The site on this bacterial LuxR-type helix-turn-helix domain poses a mixed chemical problem. Its helices and loops put acidic and basic side chains right beside aliphatic and aromatic ones, so a binder has to cover greasy surface without leaving polar groups stranded. The binder here is a 119-residue nanobody (VHH). All structures and binding outcomes below are computed, and none is measured.

Target sequence: MKEWTLSPLEKTCLRWISRGRTVAEIASLEGKSVADIEGYLQRALAALEVRSTEEAIAKANLSEPE

Starting nanobody: EVQLVESGGGLVQAGGSLRLSCAASGFTFSKSFMYWYRQAPGKQRVVVASIDSSGSAEYSNSVKGRFTISRDNAKNTVYLQMNSLKPEDTAVYYCARIELRGGEVTYHWGQGTQVTVSS

Predicted starting complex, target first:
């Protein structure tokens, strides 16, 4: 049972991280501020109950492709 | 330097309501996402609500529809309105700021405020 569902933007930000993009690059790609991108990543990590983006990618099964 | 001070906890009967407040300082509050966590006896501290910089909120499924997070950027304060309280909501509630640095998070917690819901 899921306590939280990641939003599409949160998933997108994690996917960019998994592809090697920096937060600054993601901000430019998504048309958002760096603070907003950091916020979306923070919320994703909180929702997944992990402490790093690496753990979040693994737990959310966002690595490309199998 | 980051300070978070929770208040508003107490003892309330099931079905009742409480409003928590968290006064924040030491960072740019208006640009930060803010969070409420809770820790029930013998359990891990878990997020129950979050609010982004624009005021858009997310909730855990266990509190959705009963809790409302809000913020007042002029007062550097985040709130949690808790309605239809259940004994399962008994916990220490923490206001939190999360900082992401180098792909890892650091948590800044307040001291917590006890909420006890009796049946």
């Amino acid at each position: 049972m899921k306590e939280w569902t990641l939003s599409p933007l949160e998933k997108t930000c994690l996917r960019w991280i998994s592809r090697g993009r920096t937060v600054a690059e993601i901000a430019s790609l998504e048309g958002k501020s760096v603070a907003d991108i950091e916020g979306y990543l923070q919320r994703a990590l909180a929702a997944l109950e992990v402490r790093s983006t690496e753990e979040a990618i693994a737990k959310a099964n966002l690595s490309e492709p199998e | 330097e980051v300070q978070l001070v929770e208040s508003g906890g107490g003892l309330v009967q099931a079905g009742g309501s409480l409003r928590l407040s968290c006064a924040a300082s030491g960072f740019t509050f208006s640009k930060s996402f803010m969070y409420w966590y809770r820790q029930a006896p013998g359990k891990q501290r878990v997020v129950v609500a979050s609010i982004d910089s624009s005021g858009s909120a997310e909730y855990s499924n266990s509190v959705k529809g009963r809790f409302t997070i809000s913020r007042d950027n002029a007062k550097n304060t985040v709130y949690l309105q808790m309605n239809s309280l259940k004994p399962e909501d008994t916990a220490v509630y923490y206001c939190a700021r999360i900082e992401l640095r180098g792909g890892e998070v650091t948590y800044h917690w307040g001291q917590g405020t006890q909420v006890t819901v009796s049946s």

Numbering is sequential along each chain, with no antibody scheme. Each variant is built on the working design, meaning the best one so far.

## Variant 1: E58F/L100F

Carrying E58F/L100F, the nanobody is predicted to bind about as well as the starting design. In CDR3, L100 rests on target L41, and the larger phenylalanine also reaches E38, Q42, L45 and T53. In CDR2, F58 keeps the glutamate's contact with target W4 but loses R43. Binder Y35 and E104 pick up contacts too, yet the extra coverage brings no net benefit. The swaps may offset each other, and neither is kept.

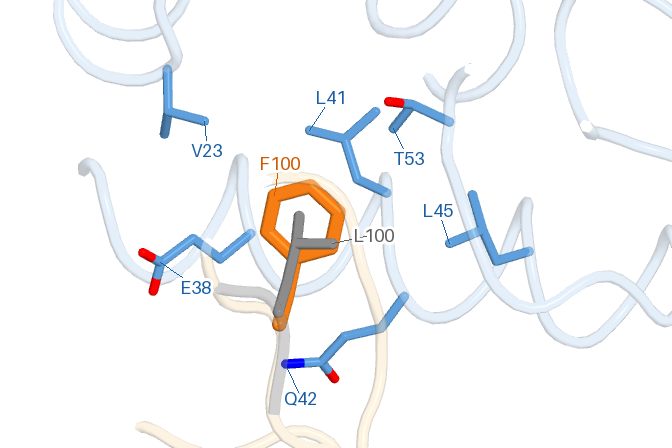
L100F, with the old side chain in gray, the new one in orange, and target residues including L41, Q42 and L45 in blue. These views use one predicted model apiece and draw its polar contacts as dashes; a bond that most other predictions lack is treated as absent in the text.

## Variant 2: Y59M/I98Y

Incorporating Y59M/I98Y is expected to reduce affinity. Binder Y59 in CDR2 only grazes target W4, whereas I98 in CDR3 lies against target Q42 and hydrogen-bonds to it through the backbone. The variant has no reliable bound structure, so this pair alone cannot tell us which swap is responsible.

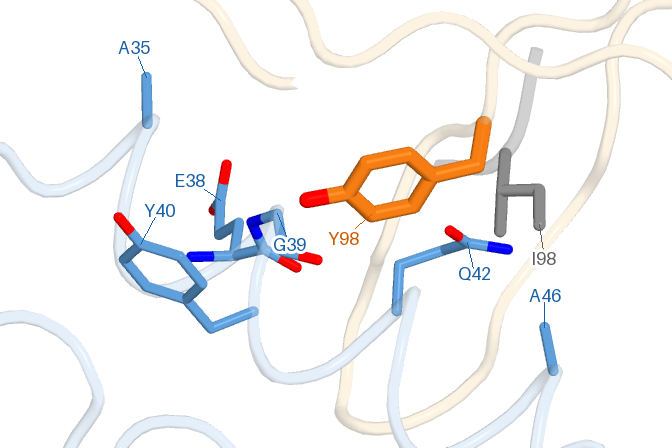
I98Y, shown with target G39, Y40, Q42 and A46.

## Variant 3: Y107N

Once Y107N is introduced, the nanobody becomes a weaker predicted binder. This CDR3 tyrosine lies against target R51, and an aromatic ring offers arginine a broad, flat partner. Asparagine is probably too small to replace it, although the new complex is too uncertain to confirm that.

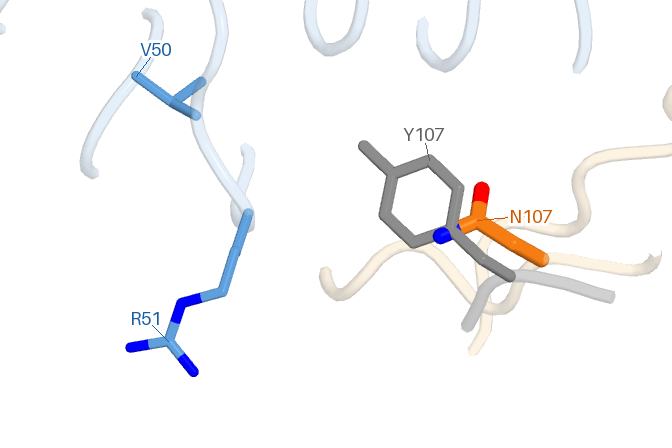
Y107N, shown with target V50 and R51.

## Variant 4: E58S/E104R

Against this target, E58S/E104R is modelled as a better binder than the starting design. Binder S58 still touches target W4 but gives up R43, as does binder F33. In CDR3, E104 only skims target R51 and S52, and its replacement puts a positive charge near R51, which would ordinarily be unfavorable. The contacts therefore don't explain the gain, and neither swap can be credited alone. Both enter the working design.

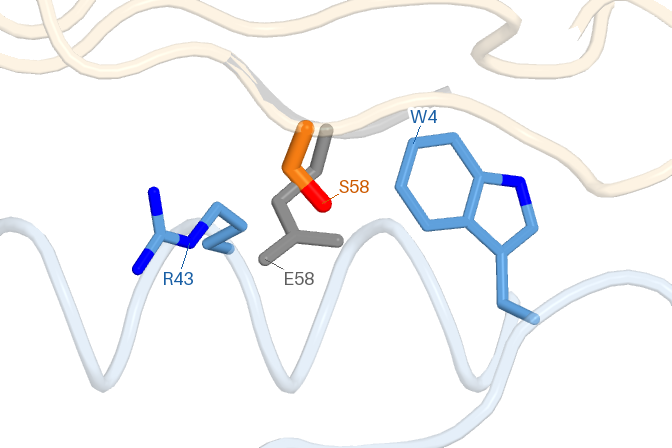
E58S, shown with target W4 and R43.

## Variant 5: F33E

F33E sharply weakens predicted affinity. The CDR1 phenylalanine covers target G39 and Y40, where glycine's lack of a side chain lets a ring sit close to the helix. No dependable pose emerges with glutamate. A likely cost is putting a charge, which prefers water, where nonpolar packing used to be.

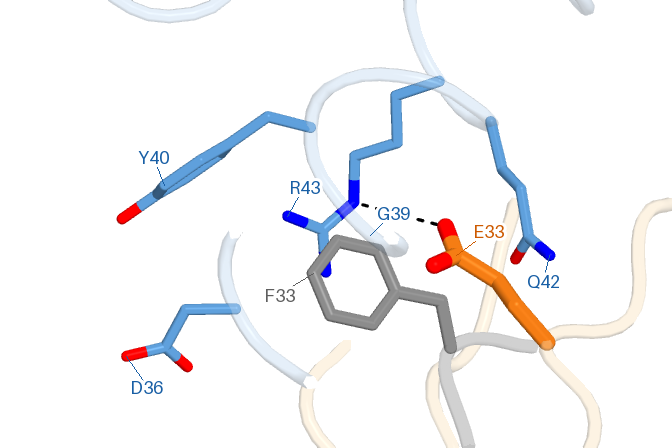
F33E, shown with target D36, G39, Y40 and R43.

## Variant 6: F33D/R104K

With F33D/R104K, the nanobody is predicted to bind far worse than the working design, and its placement is uncertain. Lysine preserves the positive charge at binder position 104, while aspartate removes the ring covering target G39 and Y40. Given F33E, the acid is the stronger suspect, though lysine is not tested separately.

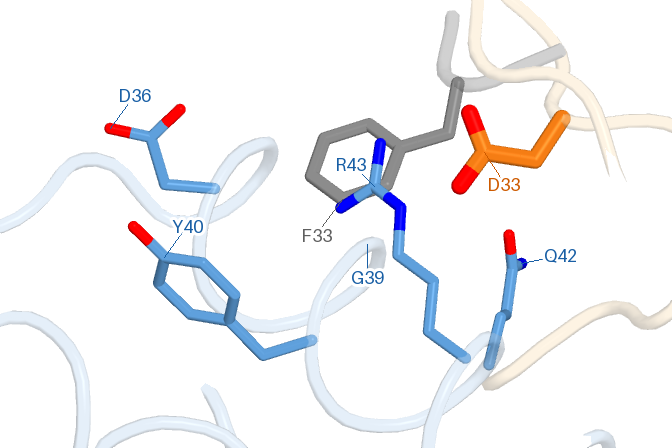
F33D, shown with target D36, G39, Y40 and R43.

## Variant 7: Y35H

Swapping in Y35H is expected to lower affinity. Binder Y35 in CDR1 both leans on target R43 and hydrogen-bonds to its backbone, while histidine hardly reaches that residue. Histidine is also aromatic and can form hydrogen bonds, so the missing ingredient is probably tyrosine's length.

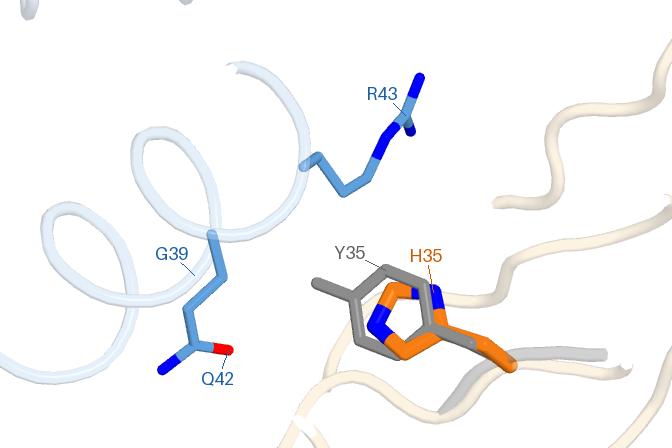
Y35H, shown with target G39, Q42 and R43.

## Variant 8: Y59F/I98Y

With Y59F/I98Y in place, the nanobody becomes a weaker binder in the prediction. Binder F59 stays at the fringe of target W4. Y98 touches target Q42 and A46, but the backbone hydrogen bond to Q42 disappears. Added contacts from binder F33 to target R43 and from binder L100 to target Q42 apparently fail to compensate.

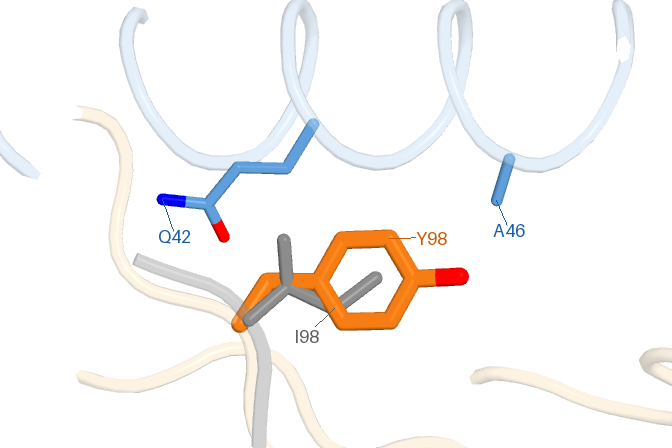
I98Y, shown with target Q42 and A46.

## Variant 9: I98Y

I98Y alone is also computed to be a worse binder than the working design. Again the tyrosine gains target A46 and loses the backbone hydrogen bond to Q42, suggesting that the bulky ring displaces the CDR3 main chain. Since this swap is harmful by itself, it could account for both earlier pairs that contain it.

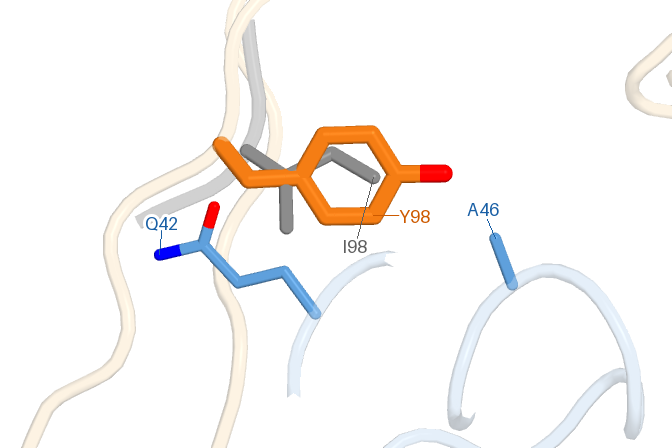
The single swap I98Y, shown with target Q42 and A46.

## Variant 10: Y59M

Y59M improves predicted affinity and joins the working design. Tyrosine only brushes target W4, and methionine makes no lasting target contact, so direct contacts offer no explanation. An effect on the shape of CDR2 is possible. In variant 2, I98Y seems to have masked a useful swap.

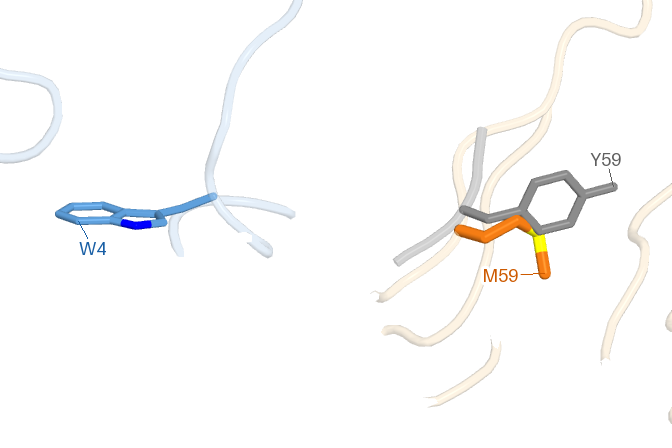
Y59M, shown with target W4.

## Variant 11: F33I/I98L

Carrying F33I/I98L, the nanobody is predicted to bind much like the working design. Binder F33 now covers target G39, Y40 and R43, and isoleucine keeps all but Y40. L98 preserves both the packing and the backbone hydrogen bond at target Q42. Elsewhere, binder Y35 and S53 lose hydrogen bonds while S50 gains them to target R43. These aliphatic replacements appear tolerated, at least together, but are not carried forward.

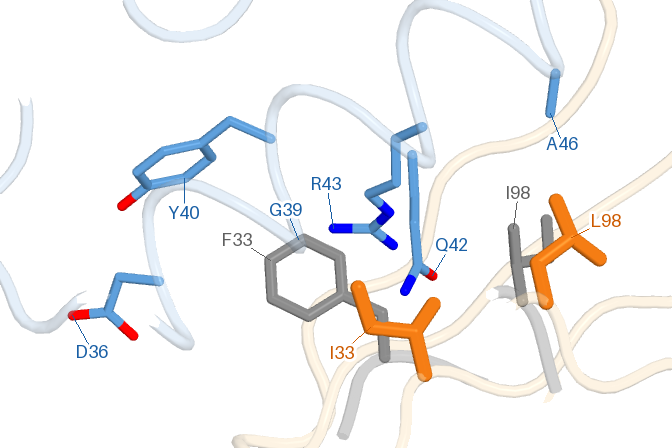
F33I/I98L, shown with target G39, Y40, Q42 and R43.

## Variant 12: F33Y/V105D

Incorporating F33Y/V105D is expected to cut affinity severely, and leaves no trustworthy pose. Binder V105 in CDR3 nestles against target L45 and R51 and pairs its backbone with that of R51. Aspartate would bring charge against the leucine, while Y33 adds a hydroxyl near the target helix. Either could contribute.

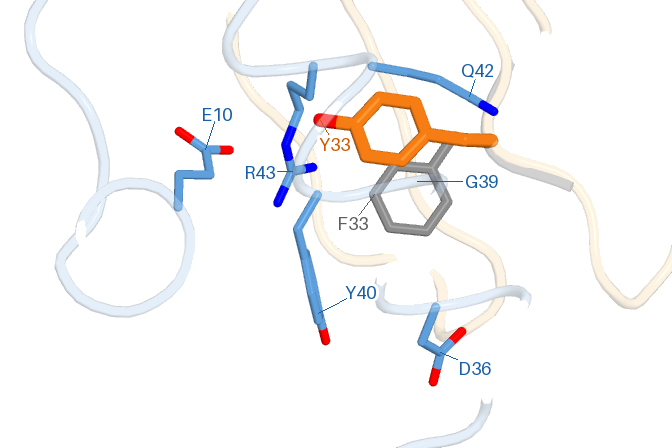
F33Y, with the variant overlaid on the earlier design's pose, shown with target G39, Y40 and R43.

## Variant 13: F33Y/D52E

Once F33Y/D52E is introduced, predicted binding becomes far weaker, with no well-defined complex. Binder D52 in CDR2 has only marginal contact with target R43, whereas F33 sits on the helix. Both F33Y pairs fare badly, which hints that the hydroxyl does not fit, but the longer acid at 52 cannot be excluded.

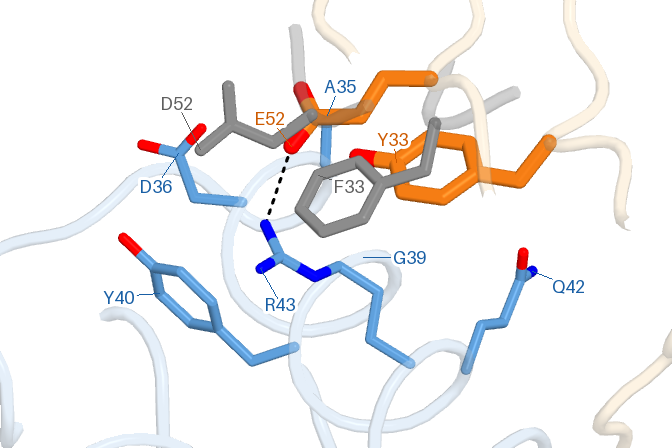
F33Y/D52E, shown with target D36, G39, Y40 and R43.

## Variant 14: R104P

For this target, R104P is modelled as a far worse binder than the working design. Binder R104 now rests on target S52. Proline loses that contact and just grazes R51, and the backbone hydrogen bond between binder G103 and target T53 also goes. Proline restricts backbone angles, so it plausibly bends this stretch of CDR3 out of alignment.

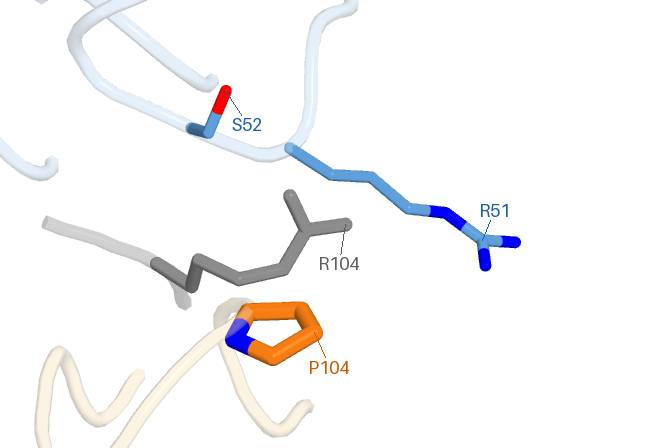
R104P, shown with target R51 and S52.

## Variant 15: G103L/V105Y

G103L/V105Y greatly weakens predicted affinity. Binder G103 and V105 pair their main chains with target T53 and R51, respectively, which requires a close approach. Both swaps add bulk, and leucine also removes glycine's flexibility. Crowding is a reasonable guess, but the variant cannot be placed reliably enough to check.

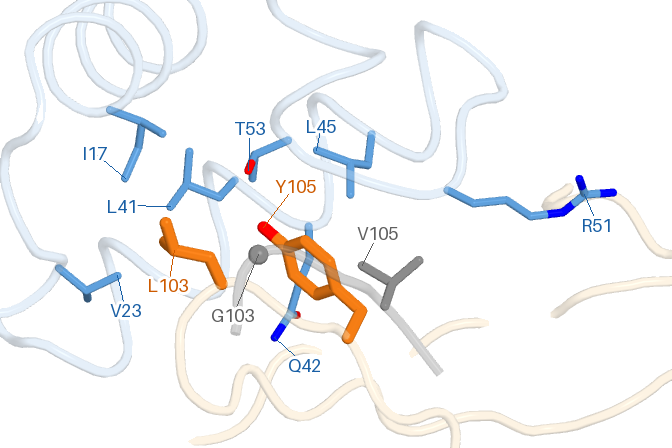
G103L/V105Y, shown with target L41, L45, R51 and T53.

## Variant 16: I98T

With I98T, the nanobody is predicted to bind far worse than the working design. Threonine hydrogen-bonds to target Q42, but isoleucine's packing and backbone bond are both lost. Taken with the tyrosine and leucine results, this suggests that a medium-sized aliphatic side chain holds the binder's backbone where Q42 can reach it.

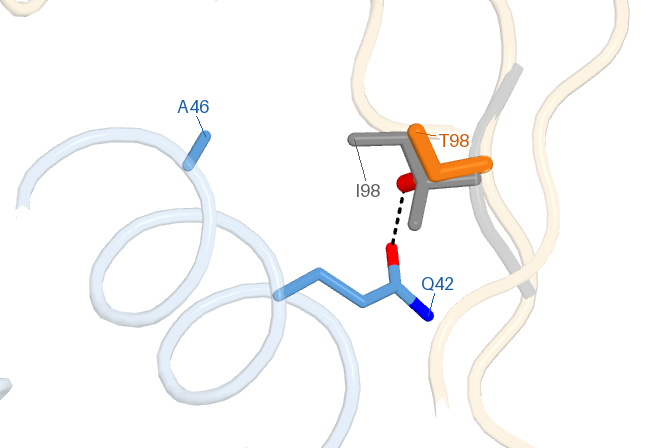
I98T, shown with target Q42 and A46.

## Variant 17: L100N/Y107Q

Adding L100N/Y107Q is expected to reduce affinity drastically. Binder N100 trades contact with target L41 for a hydrogen bond to Q42, and Q107 lets go of target R51. New hydrogen bonds form to target Y40 and E38, but those from binder Y35 to target R43 and from binder I98 to target Q42 disappear. The new polar contacts seem a poor exchange, perhaps because water already satisfies such groups.

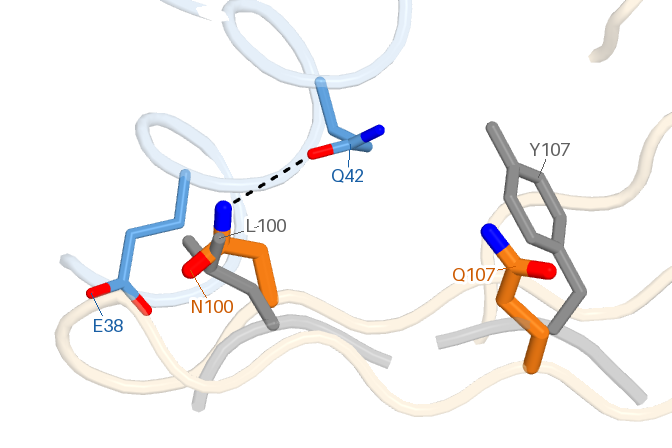
L100N/Y107Q, with the old binder overlaid on the new pose, shown with target E38 and Q42.

## Variant 18: S53T/E99V

With S53T/E99V in place, the nanobody becomes a tighter predicted binder, and both swaps are kept. In CDR2, binder T53 retains serine's hydrogen bond to target D36. In CDR3, V99 stays as peripheral to target Q42 as the glutamate. The new contacts lie elsewhere: binder S50 and the S56 backbone hydrogen-bond to target R43, and binder N61 touches target M1. The two beta-branched residues may steady their loops, but their contributions are not separated.

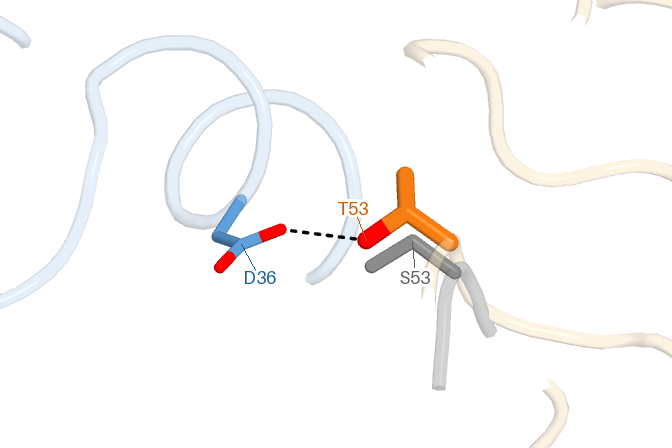
S53T, shown with target D36.

## Variant 19: S58T/V105Y

The S58T/V105Y variant is computed to be a far worse binder than the working design, and its binding mode is unresolved. Binder S58 now sits against target R43, where threonine would add a methyl group. Tyrosine would put a large ring in valine's place beside target L45 and R51. V105Y is the likelier culprit, given variant 15, but is never tested alone.

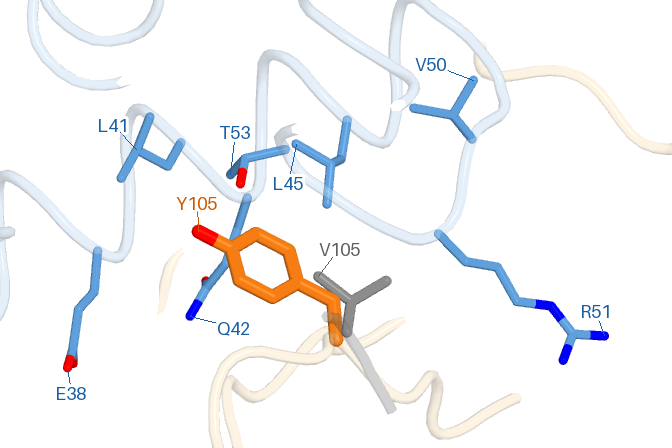
V105Y, shown with target L45, V50, R51 and T53.

## What the predictions favor

The best design overall is variant 18, which carries S53T/E58S/Y59M/E99V/E104R. It is predicted to bind far better than the start, with a confidently modelled interface.

Final sequence: EVQLVESGGGLVQAGGSLRLSCAASGFTFSKSFMYWYRQAPGKQRVVVASIDTSGSASMSNSVKGRFTISRDNAKNTVYLQMNSLKPEDTAVYYCARIVLRGGRVTYHWGQGTQVTVSS

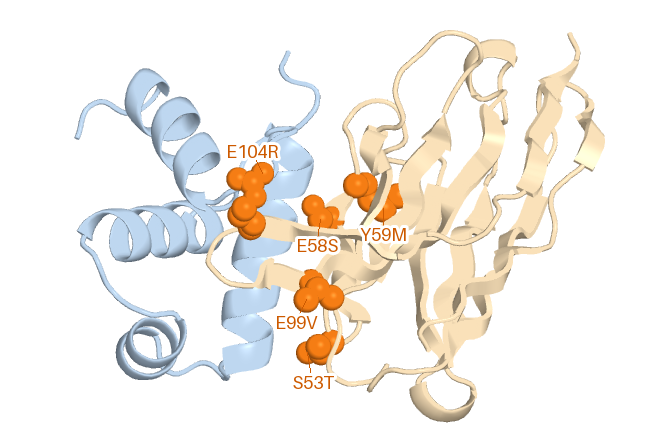
The whole final complex, with the target in pale blue, the binder in pale orange, and side chains that differ from the start as orange spheres.

Along the target helix, the predictions favor nonpolar packing supported by well-placed hydrogen bonds. Binder position 33 suits a hydrophobic side chain over target G39: phenylalanine, or isoleucine when paired with L98. Position 35 favors tyrosine, which reaches the backbone of target R43. Position 98 favors isoleucine or leucine, which preserve the backbone bond to target Q42, and a hydrophobic residue at 100 covers target L41.

Along the target's R51 to T53 loop, they favor backbone pairing through binder G103 and a compact, nonpolar V105, with aromatic Y107 beside target R51. Small hydroxyl-bearing CDR2 residues meet target D36 and R43. Framework residues V47 and S60 to S62 hold the target's N-terminus, though no swap tests them.

The swaps to avoid are acids at 33, histidine at 35, tyrosine or threonine at 98, proline at 104 and amides at 107. Tyrosine at 33, asparagine at 100, bulk at 103, and bulk or charge at 105 are suspect on the evidence of paired swaps only. The predicted gains all come from changes around the main packing residues, at binder positions 53, 58, 59, 99 and 104, with that core left intact.